User: The target is a PoNi-like cognate immunity protein from Bacillales.

Target sequence: MRDKLKDREYFDGYIDYQNQRIDKFEGLLEQLINEKGTEFKGVRTGKLSLVNFYLDKMNALYSLGAPVKEIKQLFPKIIQYFTDIWNKEGSYSNLLKIMSLAILFNISKGQLKGLLDLIKKEQLNDKLIDFLVQYIDSDWENNGSEYLFSNPYGYVQNIIEAENQNTALELLKVYLEKEWYKGHNDTGWYESHKGNKDIYSGYWSYESGAVAKILRLDDTQLREVPYYPYDLVHFEE

Starting minibinder: SLIFMLKELKKLLQEGDLKEALILFFDIMDEIQEEPASTRGGRYDFFDDDDDDDDVEDIVDALIDEFEDVYDEVKENN

Folding the sequences together gives this model.
């Protein structure tokens, strides 16, 4: 178990529910495509829902302690659905999570080509996303001029610009302990571990893991720091 | 408006109008998932205010479950 707030029975039930919901929605989506074609507006809505369900499932699997290699097997489907529906007016949080996970799973530029083409075409203009993409695609020329959601992601600039690894590590730890959670207080998942409904899937800062990996930080001291996805950072094929 | 759409979905399922029910189901999902340009985090941030919104969410969940059961049953028999 990687999560410390809920037990195994909670996550087993959560994942069973998500599996059932994903299976039902994929079946319904396939029938909708057969009846109305791939360009019908409801198809986009269905794919959008499935991206969220798959990301919630991945989050819960990580929280449960599932092997990272098994969690990675879900990622191609997520890329496919997300690439079909994303534009720059869409979910920033899902884009950040997917780009961060792409780095952590060692996904190639070729496997992300469709999504990278969309990010370039839409001219997103975000410093954090461009930083992540440049790691995957060394020919990436975009340099964002701003952080679209500076609270909390603007703090990452301090980490990237740190003059040495020890300073970067200290700033990343501050980001995780002091900025990350409270900087998400406008999300539907904030405080979800406290509610009556079983909607909590885990609190994980995948971008913190991606930044640590890109900067090649010795992250031993972060292993027990809240929200830090240590096993993803150390994932090897 | 959402309550009206949910009542219409139930009627279509009870009458066995599966193609129209399927189309309406995804229209309801689109209505729930309204994408504000500034929202970074949650497409399922239903009803960002007060406790009153919980009743609508519970109705939606119940109808989604009923929809899938009735839809599968009618499809199997036809």
């Amino acid at each position: 178990m990687r999560d410390k707030l809920k037990d195994r029975e909670y996550f087993d039930g959560y994942i069973d529910y998500q599996n059932q919901r994903i299976d039902k929605f994929e079946g319904l989506l396939e029938q909708l495509i057969n009846e109305k074609g791939t360009e019908f507006k409801g198809v986009r809505t269905g794919k959008l829902s499935l991206v969220n369900f798959y990301l919630d499932k991945m989050n819960a699997l990580y929280s449960l302690g599932a092997p990272v290699k098994e969690i990675k097997q879900l990622f191609p489907k997520i890329i496919q659905y997300f690439t079909d529906i994303w534009n720059k007016e869409g979910s920033y949080s899902n884009l950040l999570k997917i780009m961060s996970l792409a780095i952590l799973f060692n996904i190639s530029k070729g496997q992300l080509k469709g999504l990278l083409d969309l990010i370039k075409k839409e001219q997103l203009n975000d410093k954090l996303i461009d930083f992540l993409v440049q790691y995957i695609d060394s020919d990436w020329e975009n340099n964002g001029s701003e952080y679209l959601f500076s609270n909390p992601y603007g703090y990452v600039q301090n980490i990237i610009e740190a003059e040495n690894q020890n300073t970067a590590l200290e700033l990343l730890k501050v980001y995780l302990e002091k900025e990350w959670y409270k900087g998400h207080n406008d999300t539907g998942w904030y405080e979800s571990h406290k509610g009556n409904k079983d909607i909590y899937s885990g609190y994980w800062s995948y971008e913190s893991g991606a930044v640590a990996k890109i900067l090649r930080l010795d992250d031993t001291q972060l292993r027990e720091v809240p929200y830090y996805p240590y096993d993803l950072v150390h994932f090897e094929e | 408006s959402l309550i009206f759409m949910l009542k219409e979905l139930k009627k279509l399922l009870q009458e066995g109008d599966l193609k129209e029910a399927l189309i309406l189901f995804f229209d309801i999902m689109d209505e729930i998932q309204e994408e504000p340009a500034s929202t970074r985090g949650g497409r399922y941030d239903f009803f960002d205010d007060d406790d009153d919104d919980d009743d609508v969410e519970d109705i939606v969940d119940a109808l989604i479950d009923e929809f899938e059961d009735v839809y599968d049953e009618v499809k199997e028999n036809n």

Expert: All structures and changes in binding described here are predicted, not measured.

User: The first trial is M29L, in the binder's second helix. What happens?

Expert: The starting design has no reliable placement, so M29 has no contacts to name. With the replacement, predicted binding is far stronger. L29 rests against the target's F25, and its compact, branched side chain probably fits that aromatic surface better than flexible methionine. This design becomes the template.

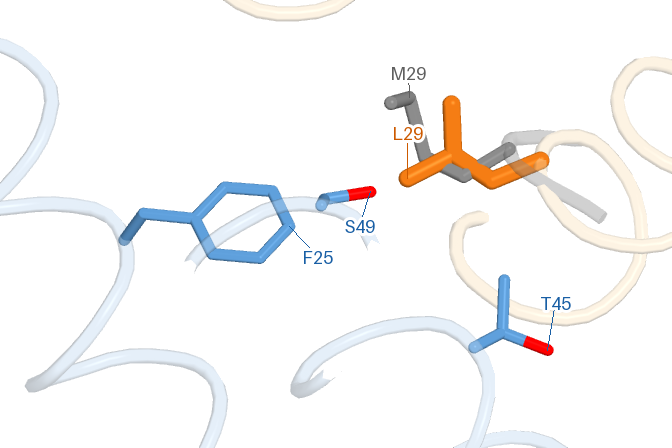
M29L near target F25, T45 and S49, with the old side chain gray, the new one orange and target residues blue. Throughout, dashed lines are the polar contacts of just the one model drawn; the discussion ignores those that don't recur across predictions.

User: What about L29F at the same position?

Expert: Giving up the leucine that meets target F25 scores far below the template, and the binder no longer docks convincingly. Methionine, leucine and phenylalanine are all hydrophobic, so shape seems to decide here. L29 stays.

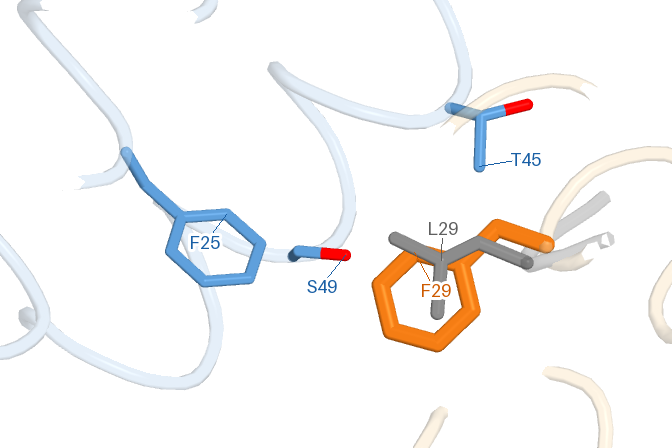
L29F beside target F25, T45 and S49.

User: And G42T, in the binder's long loop?

Expert: G42 only grazes target S91. The replacement scores level with the template. Threonine reaches target T187, so there appears to be room for a small side chain but little reward, and glycine is kept.

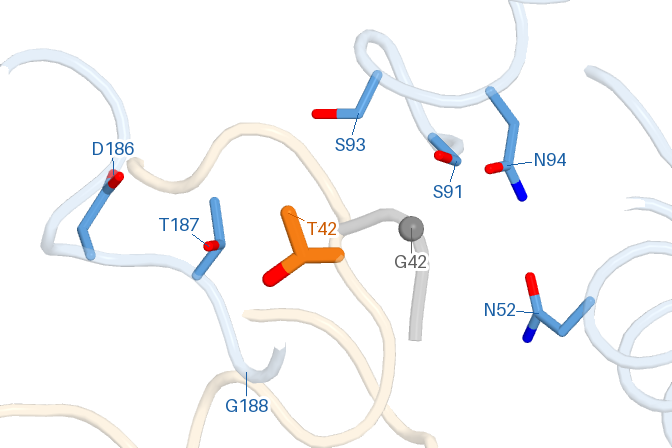
G42T among target residues including S91, D186 and T187.

User: How do L22M, D58R and K75I fare together?

Expert: L22, in the second helix, lies against target L28, Q31 and L32. In the third helix, D58 forms a salt bridge with target K197, and K75 brushes target Q31. The combination is disfavored by the calculation. M22 keeps leucine's partners, while R58 and I75 make no lasting contact. Binder D65 and E68 also lose contacts, despite new salt bridges to target R21 and K24. Putting a positive charge near K197 may hurt, but no replacement is isolated, and none is kept.

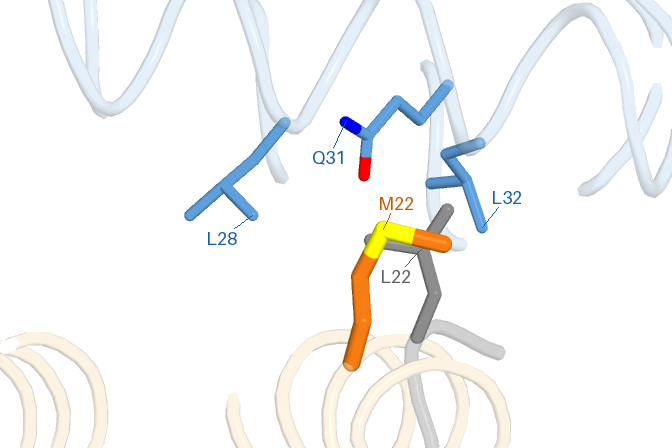
L22M with target L28, Q31 and L32.

User: What does R40E do?

Expert: From the loop, R40 forms a salt bridge with target D186, leans on F149, and hydrogen-bonds to the backbone of N151 and G183. Its own backbone pairs with target Y92 and S93. With glutamate the modelled interaction gets weaker, and the placement becomes uncertain. A shorter, negative side chain cannot donate those hydrogen bonds and would likely repel D186. R40 remains.

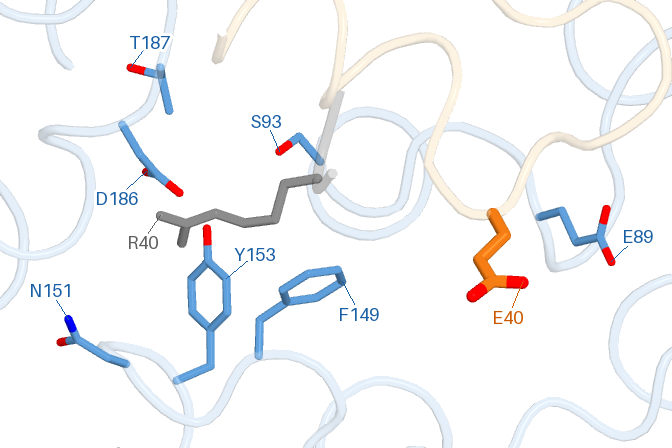
R40E laid onto the earlier pose, near target residues including S93, F149, N151 and D186.

User: Next come A37M, R43F and F67L.

Expert: In the loop, A37 lightly touches target E89 and R43 pairs with target D56. F67, in the third helix, contacts target L28. This variant is far inferior by the score and has no dependable binding mode. Losing the charge pair or the aromatic ring could be responsible, as could crowding at position 37. All three are dropped.

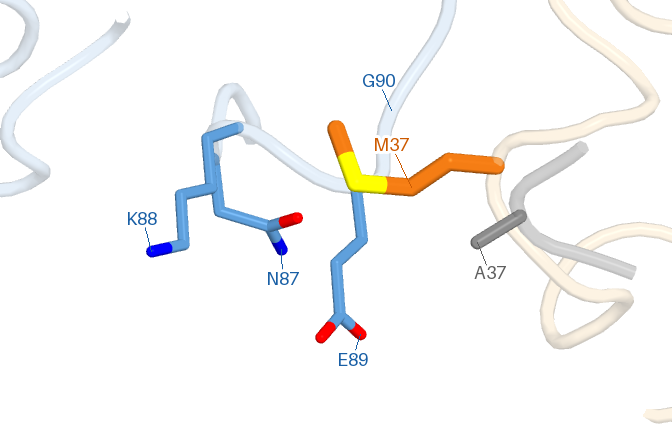
A37M laid onto the earlier pose, beside target N87, K88, E89 and G90.

User: How about G41P?

Expert: This loop glycine skims target S91 and S93. Predicted binding is much weaker with proline, and the model cannot settle on a pose. Proline restricts the backbone and removes an amide hydrogen, which may disturb the loop shape that presents neighboring R40. The template is unchanged.

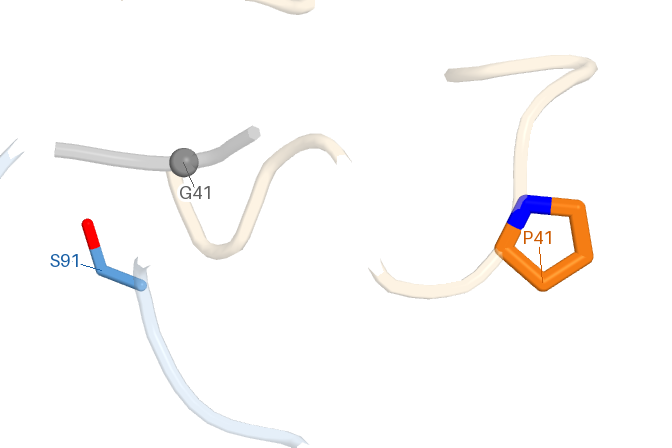
G41P laid onto the earlier pose, next to target S91.

User: What if F67Y is made alone?

Expert: F67's partner is target L28. Tyrosine is strongly disfavored by the calculation, leaving the docking unresolved. Its added hydroxyl may be poorly accommodated in hydrophobic surroundings, so it is not adopted.

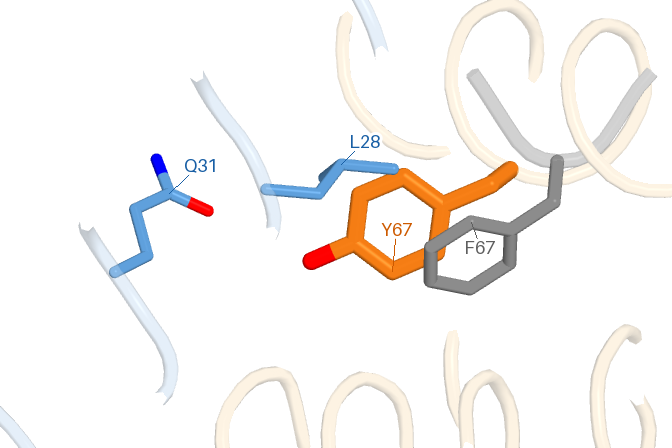
F67Y with target L28 and Q31.

User: And F67W?

Expert: Again the ring against target L28 changes. The variant scores below the template, though by less than tyrosine does, and again lacks a reliable placement. Both rings add bulk and a polar group, suggesting that plain phenylalanine fits best. The contacts do not explain why the larger one costs less. F67 stays.

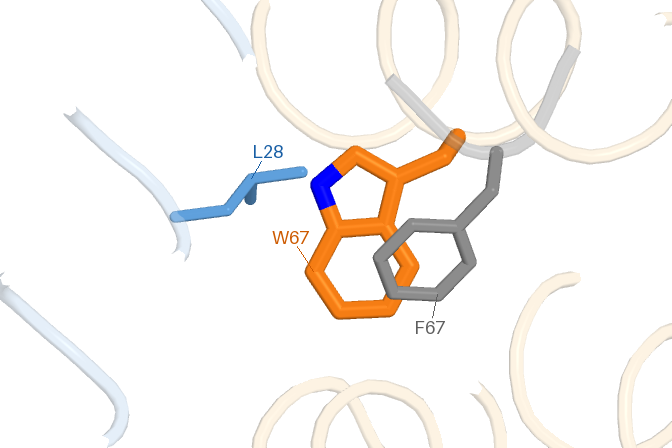
F67W laid onto the earlier pose, beside target L28.

User: What comes of D53P, at the start of the binder's third helix?

Expert: D53 has only a glancing contact with target K197. The proline variant is superior by the score. P53 sits against target G188, while binder R40 gains contact with target Y153 and R43 with target N52, although the D58 salt bridge to K197 goes. Proline often suits a helix's first turn and may steady the junction with the loop. This is the new template.

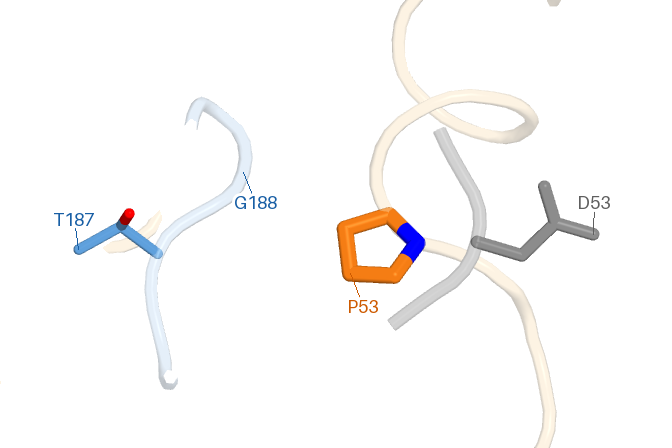
D53P near target T187 and G188, with the old binder laid onto the new pose.

User: What is the effect of F26M?

Expert: F26, in the second helix, nestles among target F25, L28, L32, G42 and G46. The modelled interaction gets much weaker, and no trustworthy complex emerges. Target glycines leave space that a broad ring can fill, and slender methionine probably cannot. F26 is retained.

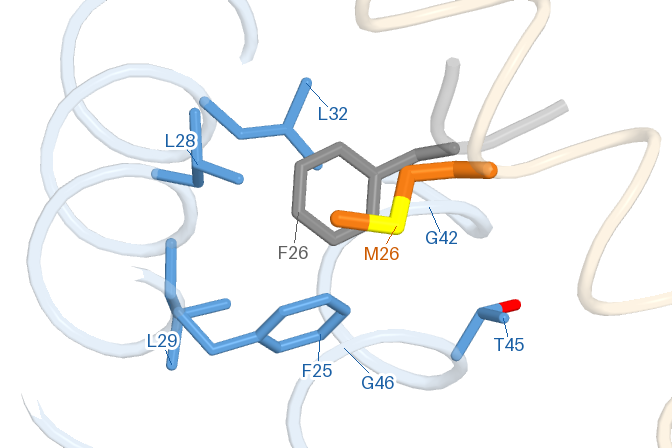
F26M among target residues including F25, L28, L32, G42 and G46.

User: And Q14E, in the binder's first helix?

Expert: Q14 makes no persistent contact with the target. Predicted binding is essentially unchanged. E14 also stays clear of the interface, which likely explains this, although binder E68 loses a hydrogen bond to the target's F25 backbone. The template keeps Q14.

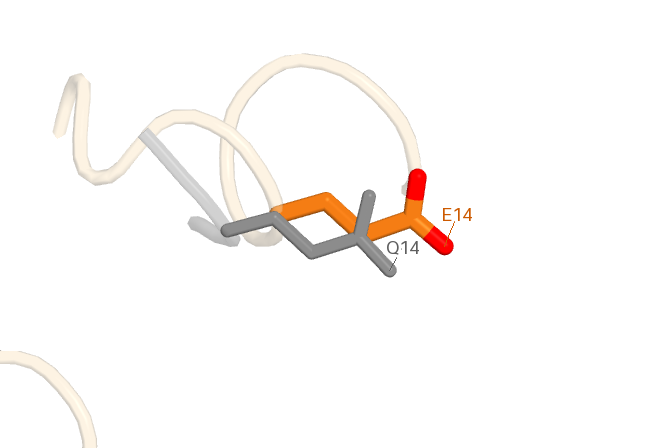
Q14E, with no target residue close enough to be drawn.

User: What about D30N, R40E and G41F together?

Expert: D30, in the second helix, forms a salt bridge with target K41 and a hydrogen bond with T45. R40 holds its network around target D186, and G41 grazes target S91. The set scores below the template. The pose shifts: N30 retains only T45, E40 and F41 do not engage, and binder R43 loses target N52 and D56. R40E is a plausible cause, since it is disfavored alone, but the others may contribute. None carries forward.

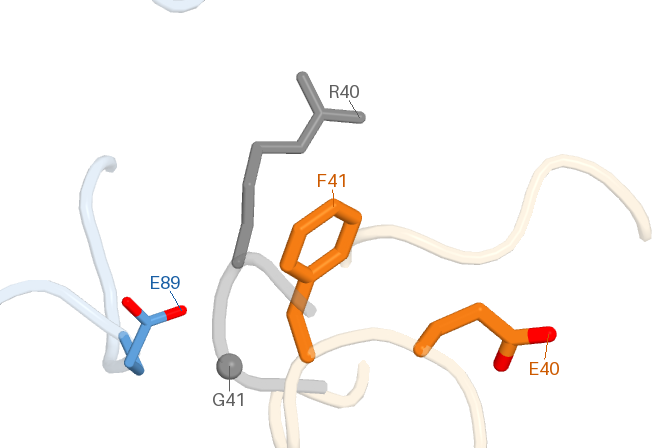
R40E and G41F near target E89, with the old binder laid onto the new pose.

User: How does D55E do?

Expert: D55, in the third helix, forms a salt bridge with target K197. The calculation has no real preference between the two acids. E55 loses that bridge, while binder P36 gains contact with target G90. The charge pair seems to add little, and the template stands.

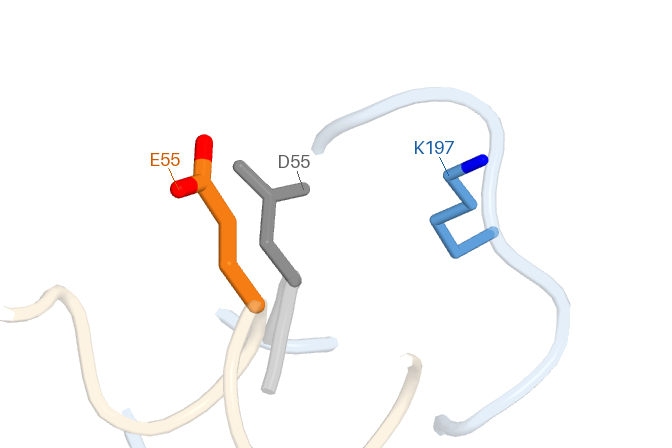
D55E beside target K197.

User: What happens with D50G, D54K and E68I?

Expert: D50, in the loop, has no regular target partner. In the third helix, D54 touches target I199, while E68 lies along target K24 and hydrogen-bonds to the backbone of target F25. Together the replacements are favored by the calculation. G50 remains free, K54 lightly brushes target G188, Y190, E191, S192 and I199, and I68 keeps the K24 contact. Binder P53 now meets target T187, and D72 takes over from D69 in pairing with target K24, while D55 loses its bridge. Thinning a very acidic stretch may help, as may placing isoleucine along lysine's carbon chain, but the credit cannot be divided. All three enter the template.

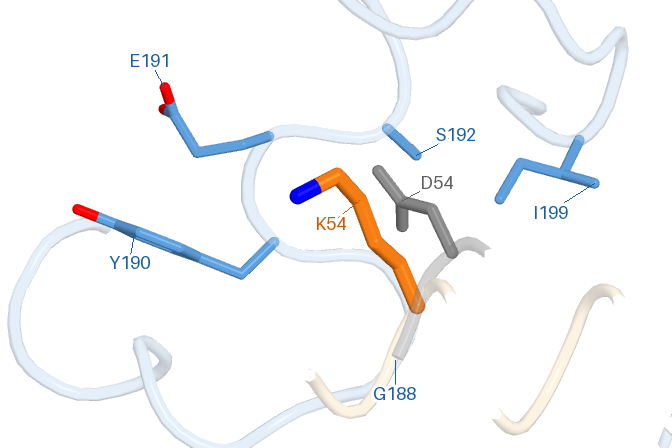
D54K with target G188, Y190, E191, S192 and I199.

User: And D30N, D49P and D72E?

Expert: D30 bonds with target K41 and T45, loop residue D49 has no stable contact, and D72, in the third helix, pairs with target K24. The variant scores about the same as the template. N30 loses the salt bridge but keeps touching both partners, including the hydrogen bond to T45. P49 stays unengaged, and E72 preserves the K24 bridge. The charge at position 30 may therefore be dispensable, unless the other replacements compensate. The template stays as it is.

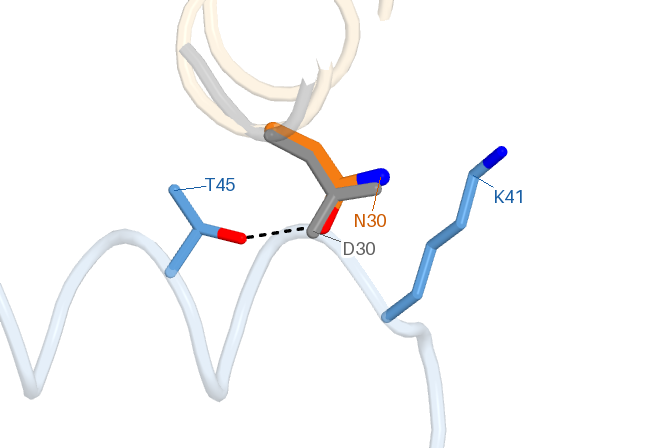
D30N with target K41 and T45.

User: What do F25E, F26Y and D30Q give?

Expert: All sit in the second helix. The binder's F25 contacts the target's F25, binder F26 fills the hollow by target L28, L32, G42 and G46, and D30 bonds with target K41 and T45. Predicted binding is far weaker, with no credible docking. Adding a charge and a hydroxyl to a hydrophobic patch is a likely cause, though the individual effects are unknown. The replacements are discarded.

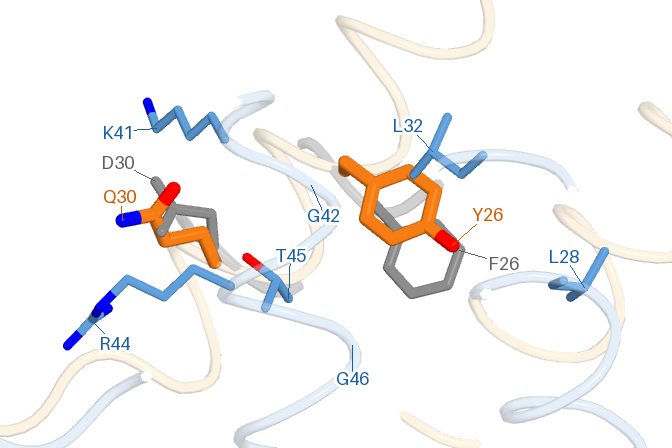
F26Y and D30Q near target residues including L28, L32, K41, T45 and G46.

User: Which design is best overall, and what does this target want?

Expert: The best carries M29L, D50G, D53P, D54K and E68I. It scores far above the start and has a confidently modelled interface.

Final sequence: SLIFMLKELKKLLQEGDLKEALILFFDILDEIQEEPASTRGGRYDFFDDGDDPKDVEDIVDALIDEFIDVYDEVKENN

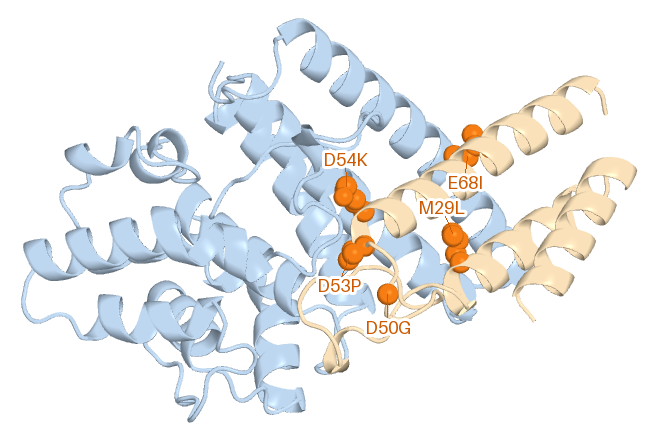
The final complex, with the target pale blue, the binder pale orange and side chains that differ from the start as orange spheres.

The predictions favor a closely fitted hydrophobic patch against target F25, L28 and L32. On the binder, that means leucine at 29 and phenylalanine at 26 and 67, with L22, F25 and I64 alongside. Even other hydrophobic side chains are disfavored at 26, 29 and 67.

They also favor arginine at binder position 40, reaching target D186 and nearby backbone carbonyls, with glycine beside it at 41. Proline suits position 53, where the third helix begins, and G50, K54 and I68 are favored as a group.

Around this core, binder K19, D30, R43, D61 and D72 pair with target E35, K41, D56, R21 and K24, respectively. Not every salt bridge appears essential, since those to target K197 disappear without an evident cost. The changes to avoid, by these predictions, are reshaping the hydrophobic patch or making it more polar, reversing the charge at 40, and putting proline at 41.